Mutating an antibody Fv against a Thermoplasmata cupin

The target, a cupin domain-containing protein from Thermoplasmata, possibly one domain of it: MKKVSLAEFEASMPEGTKGVEFRPLLAQNVNPPNFYLRVFDISPGGFTPRHTHDWEHEIFVVKGTGKISLSDRYETISEGDAIYVEPNELHQFLNDGTTLMRMICVVPKQKST

The starting Fv: VH: DVQLQESGPGLVKPSQSLSLTCTVTGYSITSGHYWNWIRQFPGNKLEWMGYINFIGFTFYNPSLKSRISITRDTSKNQFFLQLNSVTTEDTATYYCAIIGKRLNYWGQGTLVTVSA VL: DIVLTQSPTIMSVSPGEKVTLTCSASSSISSSNLYWYQQKPGSSPKVWIYSGSNLASGVPARFSGSGSGTSYSLTISSMEAEDAASYFCLQIHNNHDTFGGGTKLELK

All structures here are models, so read every effect on binding as a prediction rather than a measurement. Numbering is sequential along each chain; antibody residues carry VH or VL, and the rest belong to the target.

The site combines a strand surface, including Ser69, Tyr74, Gln92 and Leu94, with the surrounding loops. VH Phe54, VH Ile55, VH Phe57 and VH Phe59 cover the patch around target Phe47 and Leu94, while VL meets the loop residues Arg50, Thr52 and Asn88. Each trial mutates the best design so far, the parent.

1. VL I29V shortens an isoleucine in CDR-L1 that has no steady contact with the target. The variant shows better predicted binding and becomes the parent. Valine makes no steady contact either, but VH Lys101 now packs against target Ser71. Any benefit is presumably indirect, perhaps through how the loop settles.

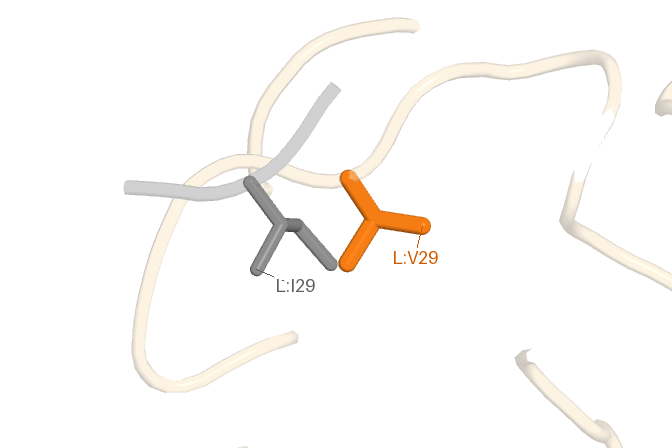
VL I29V, with no target residue near enough to draw; close-ups show the old side chain in gray, the new in orange and target residues in blue. Each close-up shows one of several predicted models, with close polar atoms joined by dashes; a bond that most other predictions lack is treated as absent in the text.

2. VL I92D puts a carboxylate in CDR-L3, where isoleucine packs against target Leu90. The variant is predicted to bind far less strongly and is dropped. It has no reliable pose to inspect, but stripping water from a charge to set it against leucine is likely to be costly.

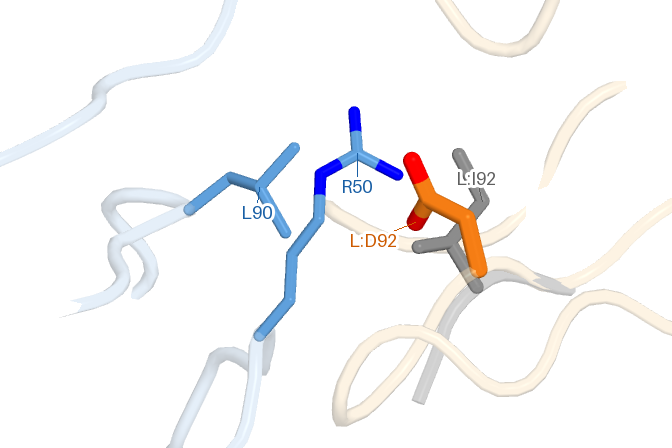
VL I92D laid onto the earlier design's pose, with target Arg50 and Leu90.

3. VL D97L replaces a CDR-L3 aspartate that only grazes target Arg50. The Fv binds the target much worse, by prediction, and the parent stands. The model cannot place this variant with confidence. Either the lost charge or the added hydrophobic bulk could be responsible.

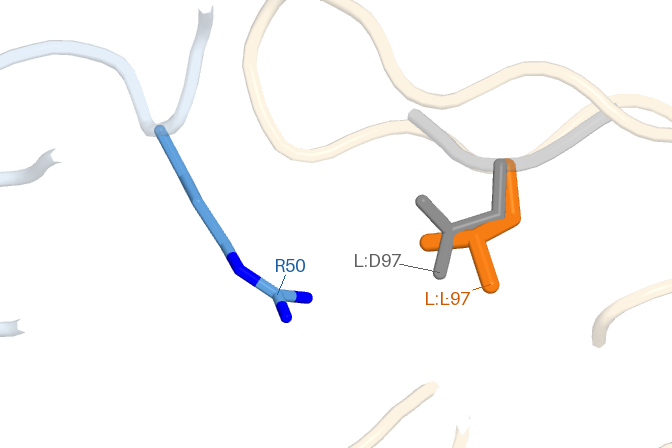
VL D97L beside target Arg50.

4. VL N33V removes a CDR-L1 asparagine that hydrogen-bonds to target Thr52 and packs against it. This improves predicted affinity, and the mutation is carried forward. Valine keeps the packing on Thr52 and adds Leu90. Threonine's methyl group and leucine offer a nonpolar surface, and covering it seems worth more than the hydrogen bond.

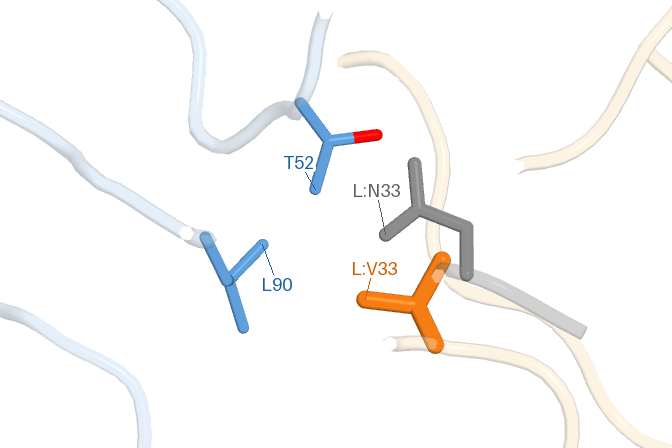
VL N33V with target Thr52 and Leu90.

5. VH N53D turns an amide into an acid in CDR-H2, at the edge of contact with target Gln92 and Leu94. The variant is predicted to be far looser than the parent and is discarded. No convincing pose emerges. Since the shape hardly changes, I suspect the charge near Leu94, or the loss of a hydrogen-bond donor that supports the loop.

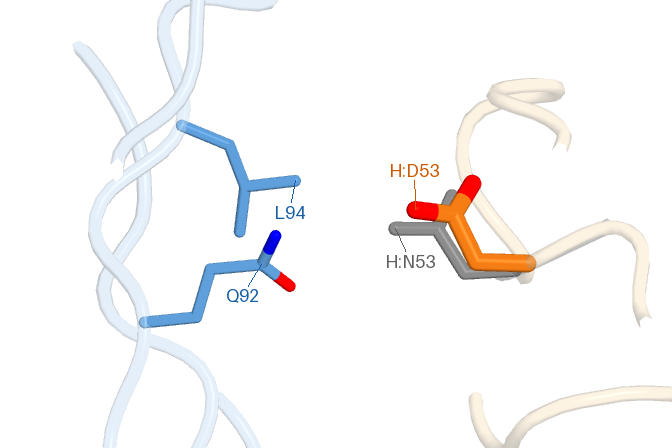
VH N53D with target Gln92 and Leu94.

6. VH K101Y exchanges the CDR-H3 lysine that packs on target Ser71 for an aromatic residue. The variant shows much poorer predicted binding, so lysine stays. Its placement on the target is uncertain; a broad, rigid ring may not fit where a flexible chain does.

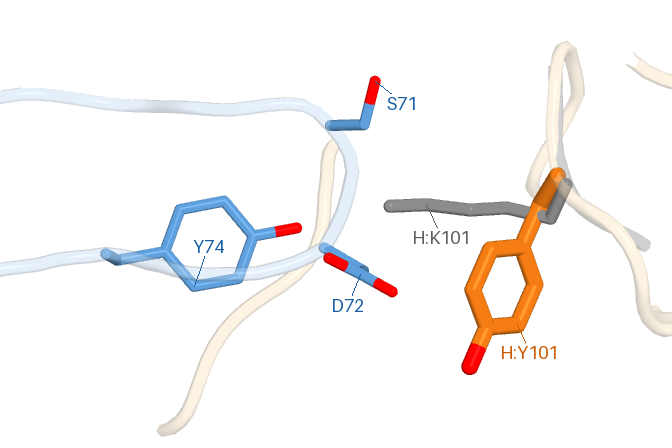
VH K101Y laid onto the earlier design's pose, with target Ser71, Asp72 and Tyr74.

7. VH Y34D replaces a CDR-H1 tyrosine that packs on target Arg50 and Ser69 and hydrogen-bonds to Ser69 and Gln92. The variant is expected to bind less strongly and is not kept. Aspartate forms a salt bridge with Arg50 and a hydrogen bond to Tyr74, and VH Tyr51 and the VL Ile92 backbone also engage Arg50. However, VH Phe57 leaves target Asn95 and Asp96, and VL Ser30 loses its bond to Asn88. The new ion pair apparently does not pay for the rearrangement.

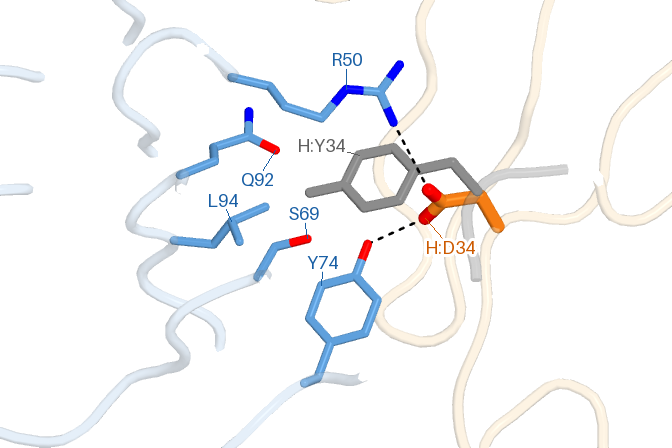
VH Y34D with target Arg50, Ser69, Tyr74, Gln92 and Leu94.

8. VH K101I puts a branched hydrophobe in place of the lysine lying on target Ser71. The Fv binds much worse in the prediction, and the parent is retained. Isoleucine only brushes Ser71 and Asp72. Elsewhere, VL His93 gains packing on target His51, but VL Asn95 loses hydrogen bonds to Gln92 and the Gly16 backbone. This polar, acidic loop may need lysine's reach or charge.

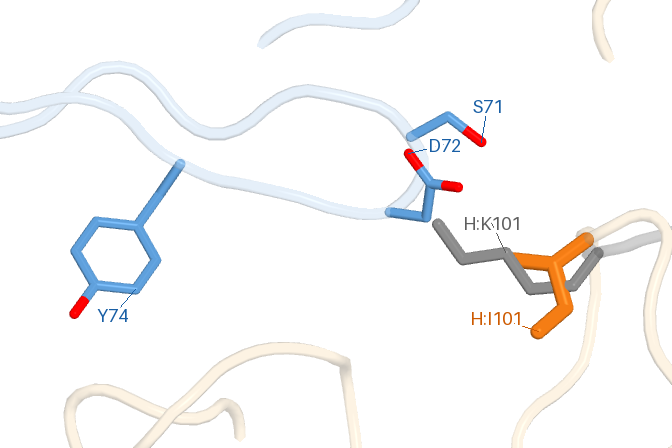
VH K101I with target Ser71, Asp72 and Tyr74.

9. VL D97A trims the aspartate, which in the current parent forms a salt bridge with target Arg50. Predicted affinity is about the same, and the parent stands. Alanine has no steady contact; VH Tyr51 picks up a hydrogen bond to Arg50, while VH Phe57 loses Asn95 and Asp96. The salt bridge looks dispensable, which points to leucine's bulk as the trouble in trial 3.

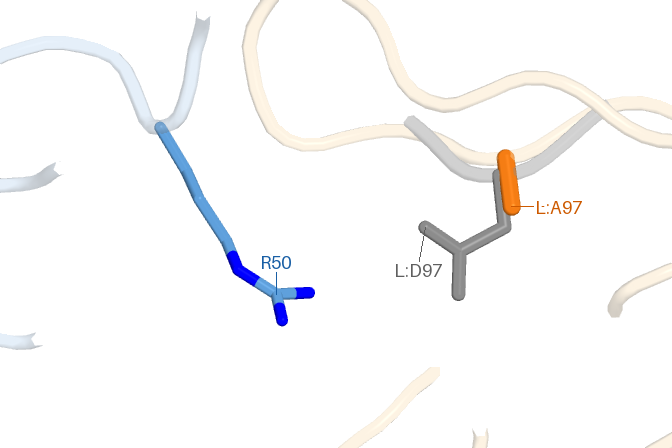
VL D97A beside target Arg50.

10. VH S31G removes a CDR-H1 side chain that lies just within reach of target Tyr74. The variant is predicted to be tighter and becomes the parent. Glycine is equally marginal to Tyr74, and VH Phe57 loses its contact with target Asn95, so the contacts do not explain the gain. Extra backbone freedom may help the loop seat.

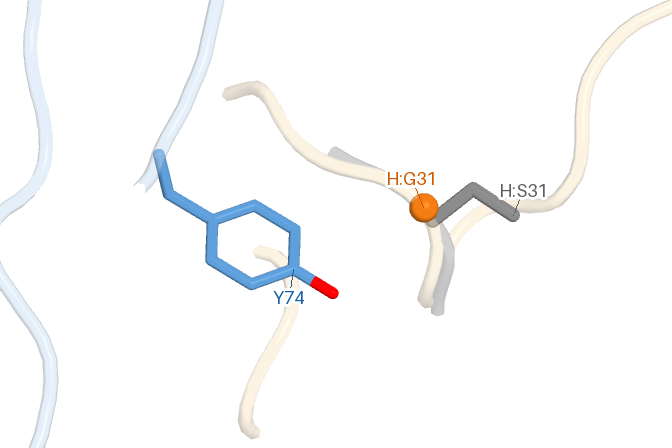
VH S31G near target Tyr74.

11. VL I92V takes a methylene from the isoleucine, now packed on target Arg50 and Leu90. The variant shows essentially unchanged predicted binding, and isoleucine stays. Valine gives up Arg50 but keeps Leu90. Together with trial 2, this suggests that nonpolar contact with Leu90 matters more than exact length.

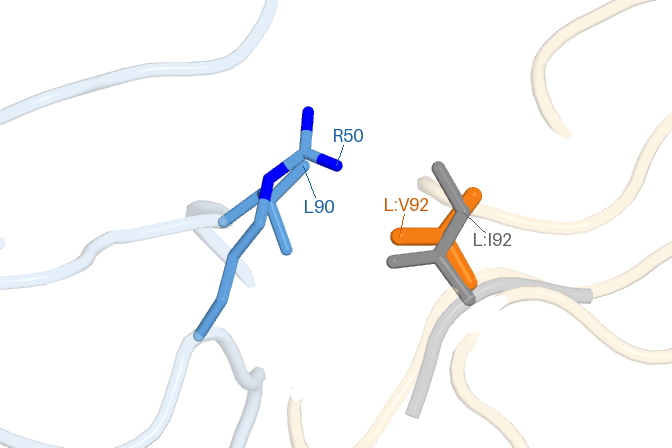
VL I92V with target Arg50 and Leu90.

12. VH K101H substitutes an imidazole for the lysine, which here packs on target Ser71 and makes a backbone hydrogen bond with Asp72. The variant is expected to bind far less strongly and is set aside. Histidine scarcely reaches Asp72, VH His33 and VH Arg102 lose contacts with that residue, and VH Phe54 comes off target Lys67. Shorter and mostly neutral, histidine, like tyrosine and isoleucine, probably cannot supply what a flexible cation does.

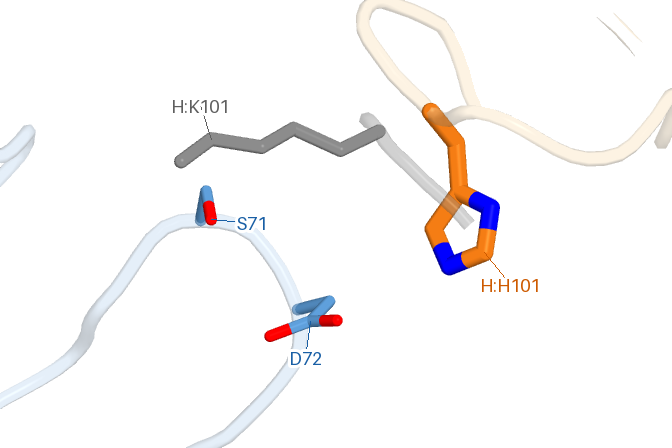
VH K101H with target Ser71 and Asp72.

13. VH H33R replaces a CDR-H1 histidine that packs on target Asp72 and hydrogen-bonds to its backbone. The Fv is predicted to bind worse, so histidine remains. Arginine keeps both contacts but forms no salt bridge. VH Phe57 regains target Asn95 and VH Lys101 packs on Asp72, while VL Ser32 loses packing on Asn88. The cause is unclear, though another cation near VH Lys101 and VH Arg102 may be unfavorable.

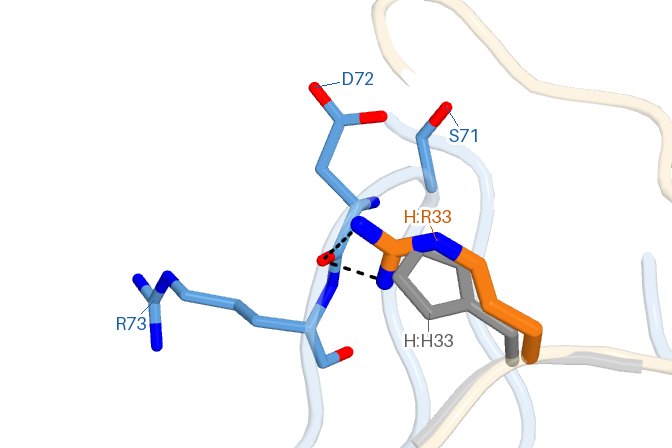
VH H33R with target Ser71, Asp72 and Arg73.

14. VH Y34Q swaps in an amide for the tyrosine that rests on target Arg50 and Ser69 and bonds to Ser69 and Gln92. This leaves predicted affinity about as it was, and the parent is unchanged. Glutamine keeps only the packing on Arg50, so neither the ring nor its hydrogen bonds appear essential.

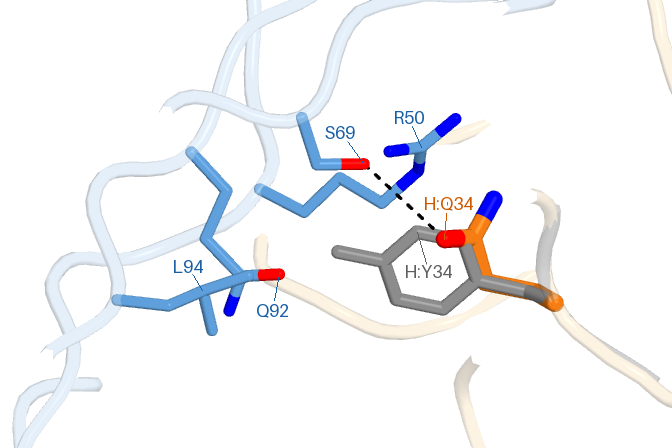
VH Y34Q with target Arg50, Ser69, Gln92 and Leu94.

15. VH Y51V shrinks a CDR-H2 tyrosine that makes only glancing contact with target Arg50. The variant is modeled as tighter than the parent and replaces it. Valine has no steady target contact. Removing the ring may relieve crowding near Arg50, but the contacts give no direct explanation.

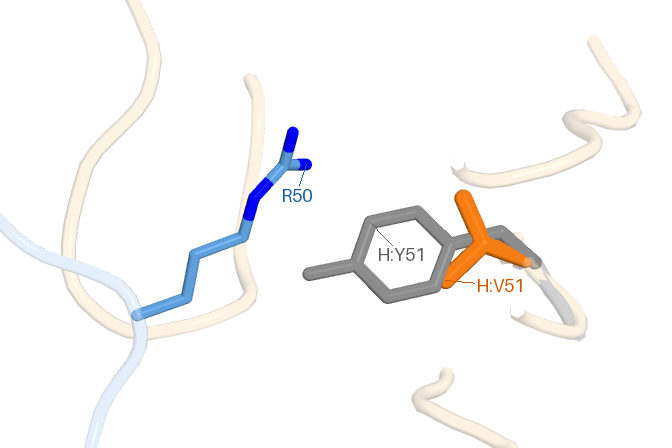
VH Y51V near target Arg50.

16. VH Y34H places a smaller ring where tyrosine packs on target Arg50 and Ser69 and bonds to Ser69 and Gln92. The variant shows much poorer predicted binding and is dropped. Histidine still packs on Arg50 and hydrogen-bonds to both Arg50 and Ser69. Given that glutamine is tolerated with less, these contacts do not account for the loss.

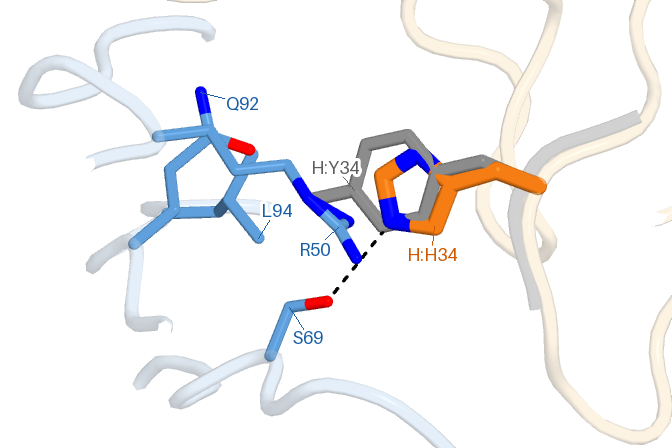
VH Y34H with target Arg50, Ser69, Gln92 and Leu94.

The best design carries VH S31G/Y51V and VL I29V/N33V. It has a confidently modeled interface and is predicted to bind far better than the start.

Its sequence: VH: DVQLQESGPGLVKPSQSLSLTCTVTGYSITGGHYWNWIRQFPGNKLEWMGVINFIGFTFYNPSLKSRISITRDTSKNQFFLQLNSVTTEDTATYYCAIIGKRLNYWGQGTLVTVSA VL: DIVLTQSPTIMSVSPGEKVTLTCSASSSVSSSVLYWYQQKPGSSPKVWIYSGSNLASGVPARFSGSGSGTSYSLTISSMEAEDAASYFCLQIHNNHDTFGGGTKLELK

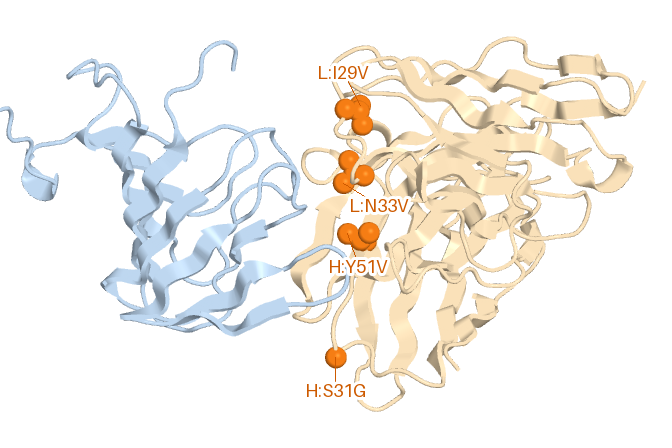
The final complex, with the target in pale blue, the Fv in pale orange and side chains that differ from the start as orange spheres.

For this target, the predictions favor nonpolar packing bordered by hydrogen bonds. VH Phe54, VH Ile55, VH Phe57 and VH Phe59 cover the surface spanning target Phe47, Tyr74 and Leu94, though none was varied. Target Leu90 suits compact aliphatic side chains: valine at VL 33, and isoleucine or valine at VL 92. The Ser71–Asp72 loop favors lysine at VH 101 and histidine over arginine at VH 33, with VH Arg102 alongside. VH 34 takes tyrosine or glutamine against target Arg50. Around these, VL Asn94 and VL Asn95 bond to the Arg50 backbone, and VL Ser30 and VL Ser32 to target Asn88. At the margins, smaller residues are favored at VL 29, VH 31 and VH 51.

The predictions argue against aspartate at VL 92, VH 53 or VH 34, histidine at VH 34, leucine at VL 97, and rings or a branched hydrophobe at VH 101. Target Arg50 may look like an invitation to add acids, but in these models a salt bridge to it brings no evident advantage.